# Antibody Fv variants against a MIP18 family-like protein

The target is a MIP18 family-like domain-containing protein from Chloroflexota.

Target sequence: MTENTEDVVLEALRGVIDPEIGLNVVELGLIRDLEVENGHTKITMILTTPFCPYGPAMIEQVRRTADEASGGTTEVEIGTELWDPSMMEEGAGGDWGLF

Starting Fv, numbered sequentially along each chain: VH: QVQLQESGAGLVKPSETLSLTCGVAGGSSSKALYSWIRQPPGKGLEWIGEIYGSDETNYNPSLKSRVTISVDTSKSQFSLKLSSVTAADTAVYYCARFESDYFERESTQYWGQGTLVTVSS VL: DIQMTQSPSILSASVGDRVTITCRASQSIYTFLAWYQQKPGKAPTLVIYDASSRASGVPSRFSGTESGTEFTLTISSLQPDDFATYYCQQYYSDPSTFGQGTKLEIK

A model of the two together, with the target as the first chain:
Amino acid sequence: MTENTEDVVLEALRGVIDPEIGLNVVELGLIRDLEVENGHTKITMILTTPFCPYGPAMIEQVRRTADEASGGTTEVEIGTELWDPSMMEEGAGGDWGLF
Amino acid sequence: QVQLQESGAGLVKPSETLSLTCGVAGGSSSKALYSWIRQPPGKGLEWIGEIYGSDETNYNPSLKSRVTISVDTSKSQFSLKLSSVTAADTAVYYCARFESDYFERESTQYWGQGTLVTVSS
Amino acid sequence: DIQMTQSPSILSASVGDRVTITCRASQSIYTFLAWYQQKPGKAPTLVIYDASSRASGVPSRFSGTESGTEFTLTISSLQPDDFATYYCQQYYSDPSTFGQGTKLEIK
Repeated sequence: MTENTEDVVLEALRGVIDPEIGLNVVELGLIRDLEVENGHTKITMILTTPFCPYGPAMIEQVRRTADEASGGTTEVEIGTELWDPSMMEEGAGGDWGLF
Repeated sequence: QVQLQESGAGLVKPSETLSLTCGVAGGSSSKALYSWIRQPPGKGLEWIGEIYGSDETNYNPSLKSRVTISVDTSKSQFSLKLSSVTAADTAVYYCARFESDYFERESTQYWGQGTLVTVSS
Repeated sequence: DIQMTQSPSILSASVGDRVTITCRASQSIYTFLAWYQQKPGKAPTLVIYDASSRASGVPSRFSGTESGTEFTLTISSLQPDDFATYYCQQYYSDPSTFGQGTKLEIK
């Protein structure tokens, strides 16, 4: 049951776009951990750059999207991992040499 | 290396418009966040507002009705206009530029040296 | 608006001391907190970003920590160059706000 809810939440998070890069937070590998227990979702998230100007907006959008997908409550925490392009899903980004 | 320099009139009369320009030397073609911050003499820092790209602005609500921040990419400048000034707007005004580079995993912040603007009759 | 309550307002210390400066946010700001150092007549300079990351060129004696809504800047062994005014800044919610400052003075 929790595994199915976790999958539903994770898929819903693909609708959350990093406006700096133009890719979703899941394909970028920004969702580092996601657990659902008793209607409460706990997400560990990172950002692609330090001091990111879009960070707060993305955190709130992740929280709201997870609430909607799970029908419950969500807590987002910021992980300490430094983002690296190798964290992206295979095939994500296509040609992003414009960055 | 990016360098910022504030310029504009250092003395402005009450009820008039304070107008400052921040010249940007150096830099990259990537988008940046530009900010204006002020500091009244002997007091702390106050965020005025910011602009990302050429038109995405956020202003301090306490100043929002009086503030305009804009970018002129052809001149490598961004500007601040603050209308209807009073003595309370006397401060050192700083411009700042924030850059991030996700491939290098770096964030760099540049500040101008600051310019004092005095509002007095 | 998110209020940043900074303490103490003035801190007297000697070279070699370990000092701490605290900021408390009126609500959660996650790790969207920066620390700045400002010397008289100069622009602020970034010391710590994202609550605990040192900015480039900042000596390792500077560190930042957070616990809930309380953020601490620590200087482990104070040097003469460190006497300045320090400000915290939250950049989680608009308007971005600063603490009122801590003046770090020679005892």

None of these binders has been made or tested, so every structure and binding effect is a prediction.

## CDR-H3 and the light-chain loops

The first candidate carries the replacements H:F103W/H:R105S (H: and L: mark the binder's heavy and light chains, and target residues have no prefix). In the starting design, which is the initial reference, H:F103 rests against F99 and H:R105 forms a salt bridge with D84. Predicted binding is about the same, and the reference stays. The tryptophan lies against P85 and L98, while the serine hydrogen-bonds to the W83 backbone. These new contacts may offset the lost ones, which also include that of H:Y102 with F99.

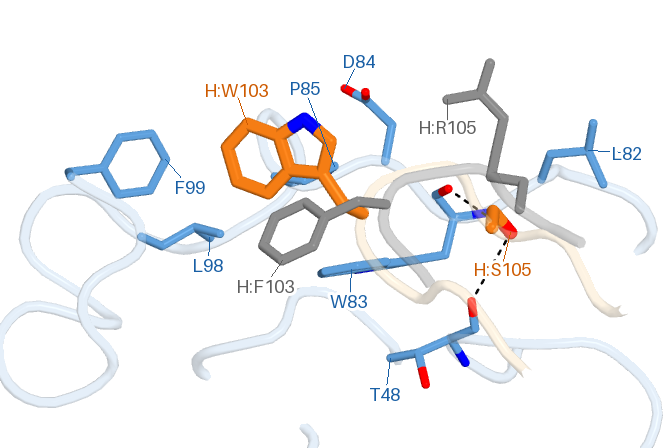
H:F103W/H:R105S near W83, D84, P85, L98 and F99, with old side chains in gray, new ones in orange and target residues in blue. These views use one predicted model apiece and draw its polar contacts as dashes; a bond that most other predictions lack is treated as absent in the text.

H:R105N/L:Y30T replaces the same arginine together with a CDR-L1 tyrosine that covers I59, in a target helix, and I78, in a strand. The pair is predicted to weaken binding and is dropped. The model cannot place this candidate reliably. Threonine may be too short to span the isoleucines, but its effect cannot be separated from that of the asparagine.

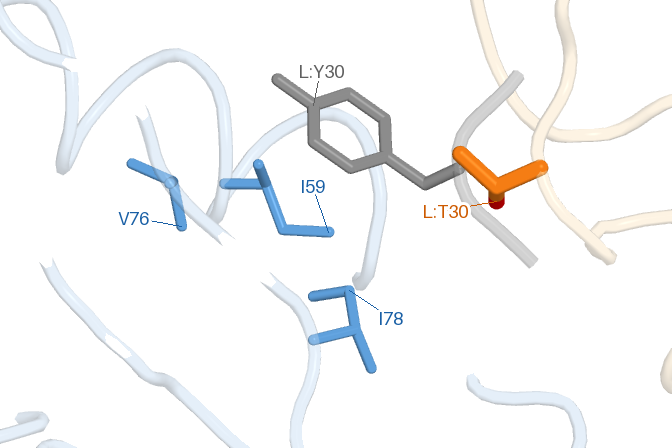
L:Y30T beside target residues I59, V76 and I78.

In CDR-L3, L:Y92W enlarges a ring that sits against the helical residue P56. This candidate underperforms the reference in silico. No dependable structure shows why, though the bulkier indole may fit poorly beside the helix.

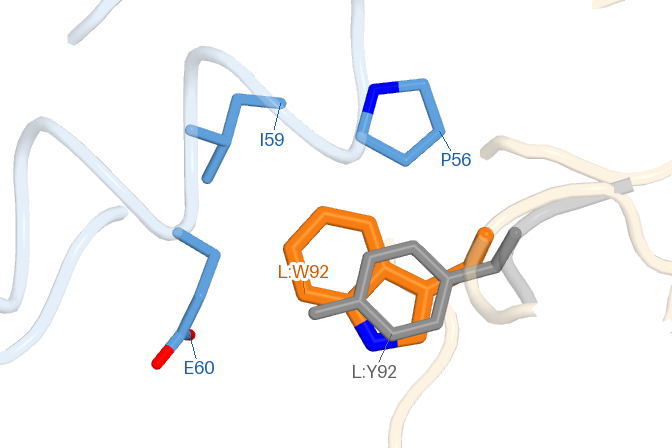
L:Y92W with P56, I59 and E60 of the target.

## Around the target's P50 and F51

L:Y91W makes the same exchange one position earlier, where the tyrosine contacts the target loop residue F51. The result is a predicted loss, and the replacement is not kept. The binding geometry is uncertain. Since F51 is already surrounded by side chains from both binder chains, there may be no room for a larger ring.

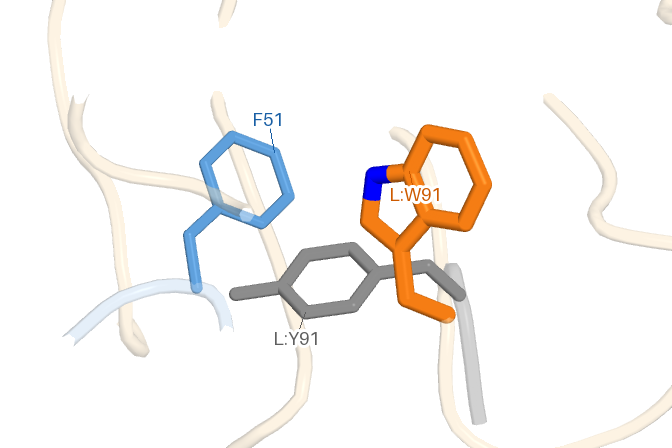
L:Y91W next to F51, with the variant overlaid on the reference pose.

L:T31I/L:Y91V puts a smaller residue in place of that tyrosine and also changes a threonine that only grazes I78. The candidate performs about as well as the reference in silico and does not displace it. The valine still reaches F51, and the isoleucine makes fuller contact with I78. An aromatic ring at L:91 therefore seems dispensable, although a loss there could be masked by a gain at L:31.

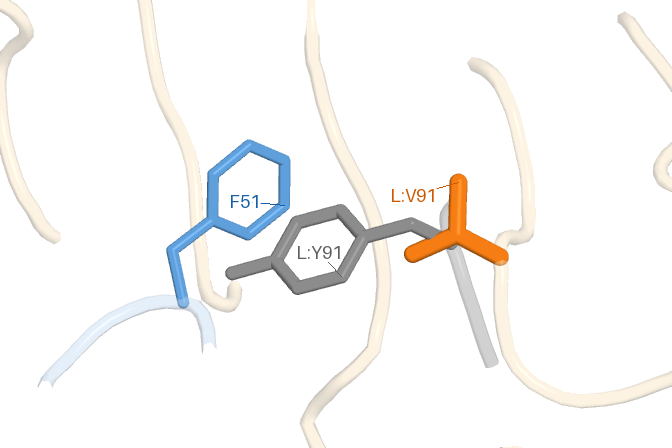
L:Y91V and the target's F51.

The next candidate, H:F98H/H:F103L, removes the CDR-H3 phenylalanines that touch F51 and F99, respectively. By the model it is less likely to bind, so both are retained. No trustworthy complex emerges. Histidine is more polar than phenylalanine and leucine is smaller, so either could reduce hydrophobic contact.

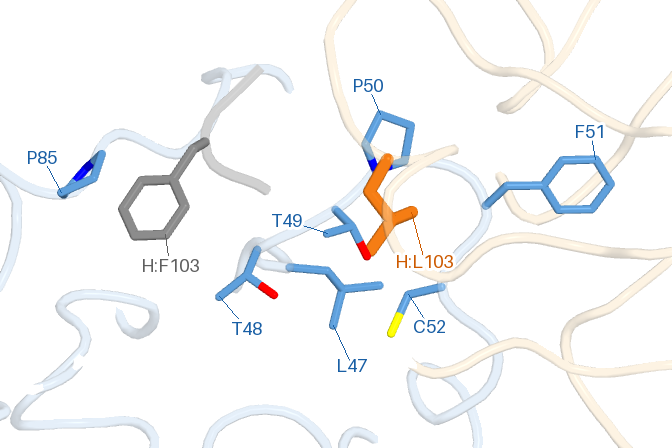
H:F103L superimposed on the reference pose, with target residues L47 to C52 and P85.

L:A34W places the largest side chain where a CDR-L1 alanine just brushes F51. It is predicted to bind worse and is set aside. Its contacts cannot be assigned with confidence, but a tryptophan probably overfills the space around F51, as suspected at L:91.

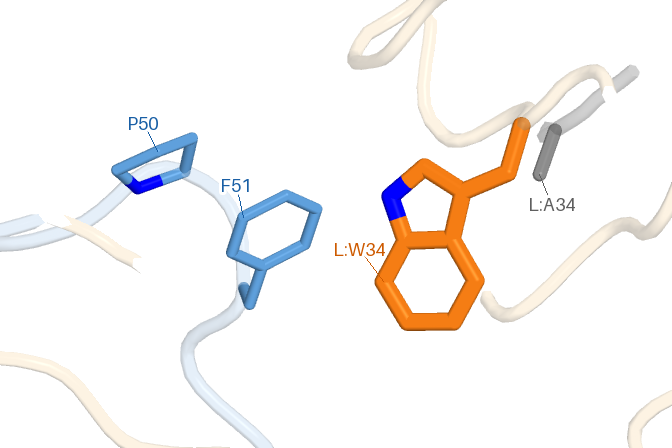
L:A34W alongside P50 and F51.

H:S107Y/L:Y49Q alters both chains at this loop. H:S107 touches P50 and hydrogen-bonds to its backbone, while the framework residue L:Y49 lies against P50 and F51. The combination underperforms in silico, leaving the reference unchanged. The model offers no reliable arrangement. Crowding by the new tyrosine and loss of the old tyrosine's flat packing surface are both plausible causes.

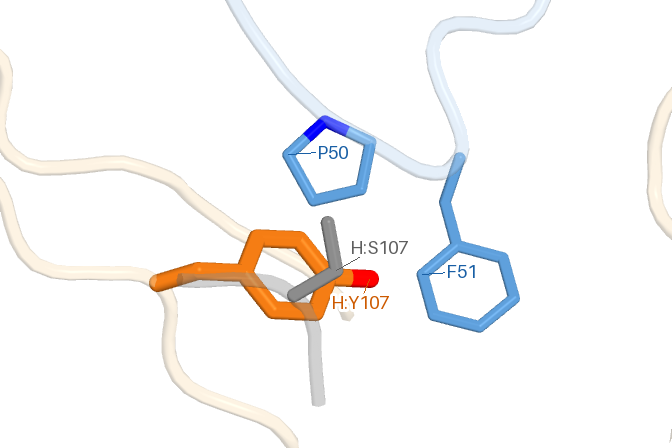
H:S107Y at the target loop residues P50 and F51.

## The P56–I78 surface and the T48 loop

L:Y30D/L:Y92H exchanges the tyrosine on I59 and I78 for aspartate, and the one on P56 for histidine. This brings a predicted loss, and neither replacement goes forward. The pose is unresolved, but smaller, more polar residues would be expected to cover this nonpolar surface less well.

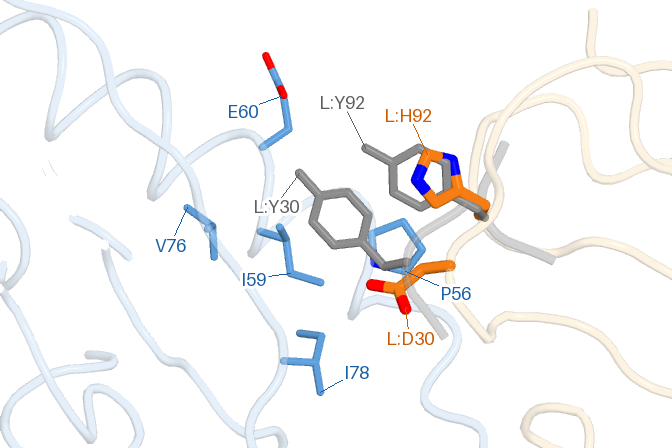
L:Y30D/L:Y92H facing P56, I59, E60, V76 and I78.

H:R105Q/L:Y92R takes away the arginine paired with D84 and introduces another in place of the tyrosine on P56. The candidate is predicted to bind better and becomes the reference. H:Q105 hydrogen-bonds to the T48 backbone and rests against P50, while L:R92 runs along I59 and hydrogen-bonds to the V76 backbone.

Contacts also shift elsewhere. The H:K31 backbone gains a hydrogen bond to Y54, H:L33 meets P53 and H:Y52 meets P19, while H:Y102 leaves F99. The predicted gain may thus reflect a reseating of the whole Fv, and neither replacement can take sole credit.

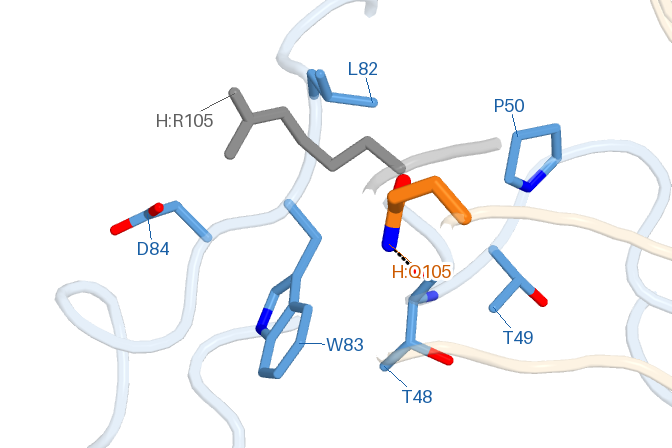
H:R105Q among T48, T49, P50, W83 and D84.

## CDR-H3 at E20 and I21

H:S100W/H:D101R changes neighboring loop residues. In the new reference, the serine hydrogen-bonds to E20 and touches T49 and P53, and the aspartate makes only glancing contact with E20 and T49. The predicted loss is large, and the pair is discarded. No credible pose is available. Tryptophan probably cannot reproduce the serine's close polar fit, and any attraction between arginine and E20 appears insufficient to compensate.

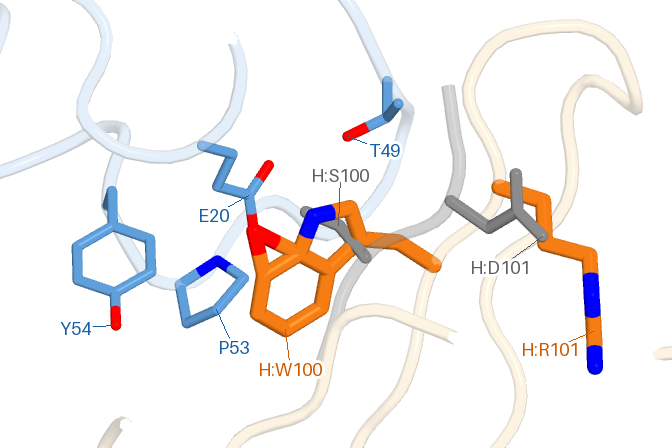
H:S100W/H:D101R with target residues E20, T49, P53 and Y54.

H:Y102I replaces a tyrosine that contacts E20, I21, W96 and L98, and whose backbone hydrogen-bonds to E20. This candidate outperforms the reference by a wide margin in silico and takes its place. The isoleucine keeps the backbone bond and the I21 contact, and it now reaches T48, T49 and W83. The H:D101 backbone also gains a hydrogen bond to E20. A compact, branched hydrophobic side chain seems to fit among these residues better than a long ring with a polar tip.

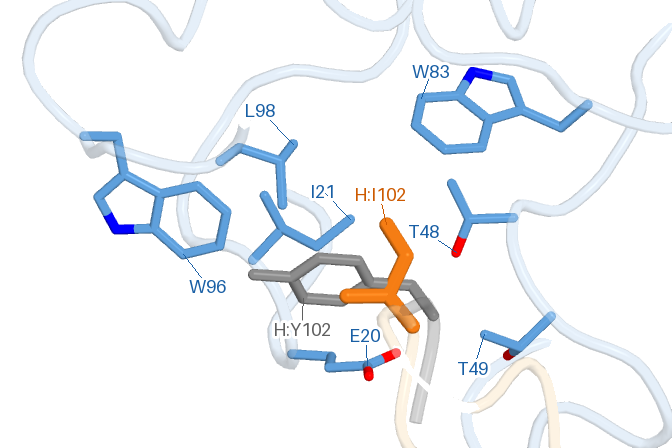
H:Y102I amid E20, I21, T48, T49, W83, W96 and L98.

## CDR-L3 and the heavy-chain loops

L:Y91D/L:R92Y puts aspartate in place of the tyrosine on F51, and restores tyrosine where arginine bonds to the V76 backbone. The pair is predicted to strengthen binding and is adopted as the reference. L:D91 still contacts F51, and L:Y92 now covers I59 and I78 instead of its original partner P56. H:S100 gains a hydrogen bond to T49 and L:D50 meets P50. Meanwhile H:S100 leaves P53, and the backbone bonds from H:D101 and H:I102 to E20 disappear. Aromatic packing on the isoleucines may help, as may reduced bulk beside F51, but the two effects are not separated.

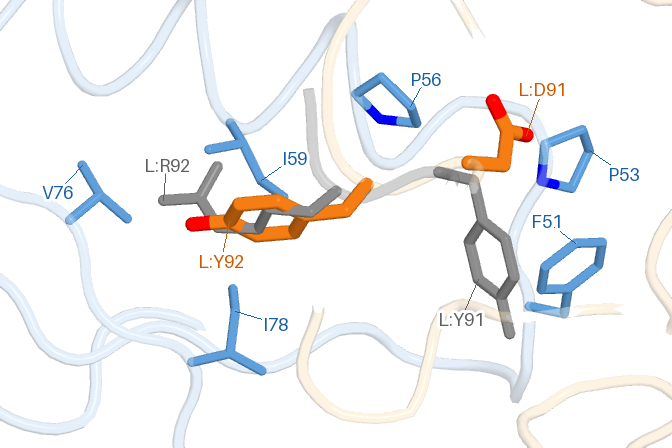
L:Y91D/L:R92Y near F51, P56, I59, V76 and I78.

H:I102R introduces a charge where the isoleucine now nestles among I21, T48, T49, W83 and W96. By the model, the candidate is far less likely to bind, so isoleucine stays. The arginine keeps most of those neighbors and adds a salt bridge with E20, but H:S100 loses its hydrogen bond to E20 and H:Y52 loses contact with A57. The salt bridge probably fails to repay the cost of holding a charged group in largely nonpolar surroundings.

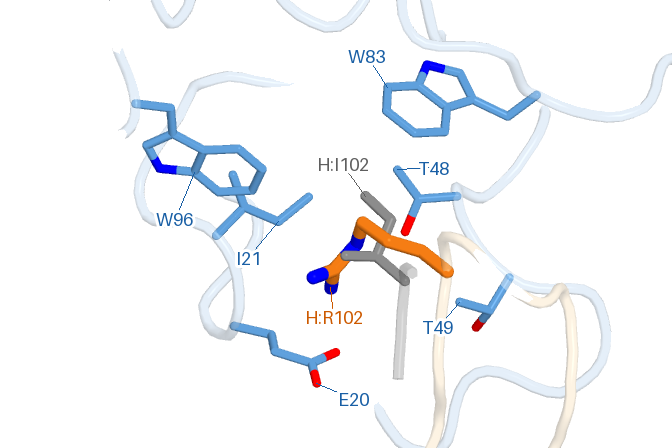
H:I102R surrounded by E20, I21, T48, T49, W83 and W96.

H:L33K/H:Q105R makes two positions basic. The CDR-H1 leucine lies against P53 and Y54, with a hydrogen bond from its backbone to Y54, and the glutamine engages P50 and the T48 backbone. Binding is predicted to weaken sharply, and the reference holds. The new side chains cannot be located with any certainty. Lysine may suit the proline and tyrosine rings poorly, and arginine may not reproduce the glutamine's fit.

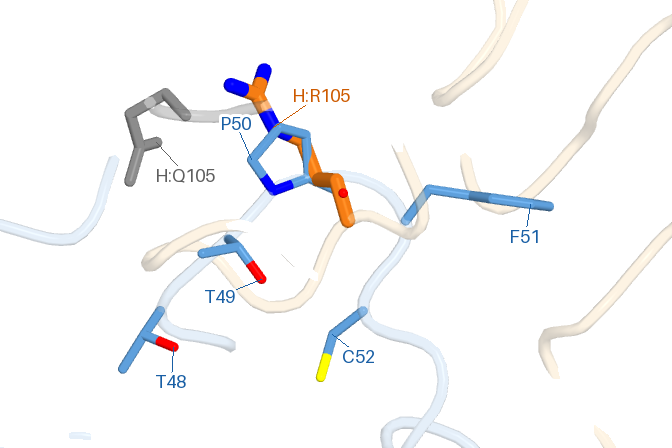
H:Q105R laid over the reference pose, beside target residues T48 to C52.

## The interface as a whole

The best design overall carries H:Y102I/H:R105Q/L:Y91D, with L:92 back at its starting tyrosine. It is predicted to bind far better than the start, although the modelled interface is only moderately confident.

Final Fv: VH: QVQLQESGAGLVKPSETLSLTCGVAGGSSSKALYSWIRQPPGKGLEWIGEIYGSDETNYNPSLKSRVTISVDTSKSQFSLKLSSVTAADTAVYYCARFESDIFEQESTQYWGQGTLVTVSS VL: DIQMTQSPSILSASVGDRVTITCRASQSIYTFLAWYQQKPGKAPTLVIYDASSRASGVPSRFSGTESGTEFTLTISSLQPDDFATYYCQQDYSDPSTFGQGTKLEIK

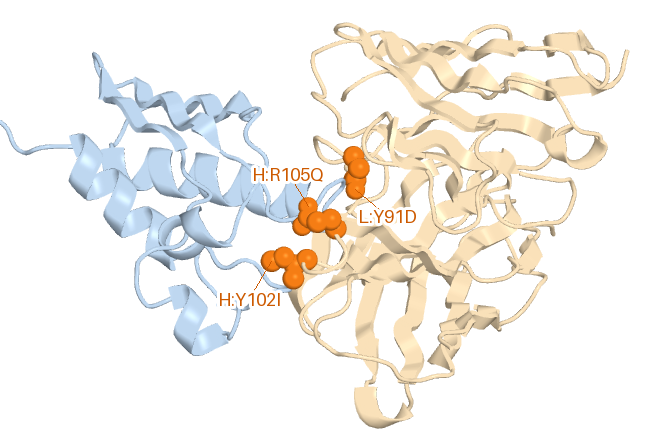
The final complex, with the target in pale blue, the binder in pale orange and side chains that differ from the start as orange spheres.

The predictions favor a binder that surrounds the T48–P53 loop and covers the nonpolar surfaces beside it. The clearest preference is for a branched hydrophobic residue at H:102, against I21, T48, T49, W83 and W96. Evidence from paired replacements supports a small hydrogen-bonding serine at H:100 for E20 and T49, glutamine at H:105 for the T48 backbone, and leucine at H:33 and phenylalanine at H:98 by P53.

On the light chain, the favored design keeps aromatic rings at L:30, L:32 and L:92 over L47, I59 and I78, and tyrosine at L:49 on P50 and F51. The smaller L:A34 and L:D91 complete the site around F51. The predictions argue against tryptophan at L:34, L:91 or L:92 and, less directly, against bulk at H:100, short polar residues at L:30 and a charge at H:33. They strongly disfavor arginine at H:102, even though it forms a salt bridge.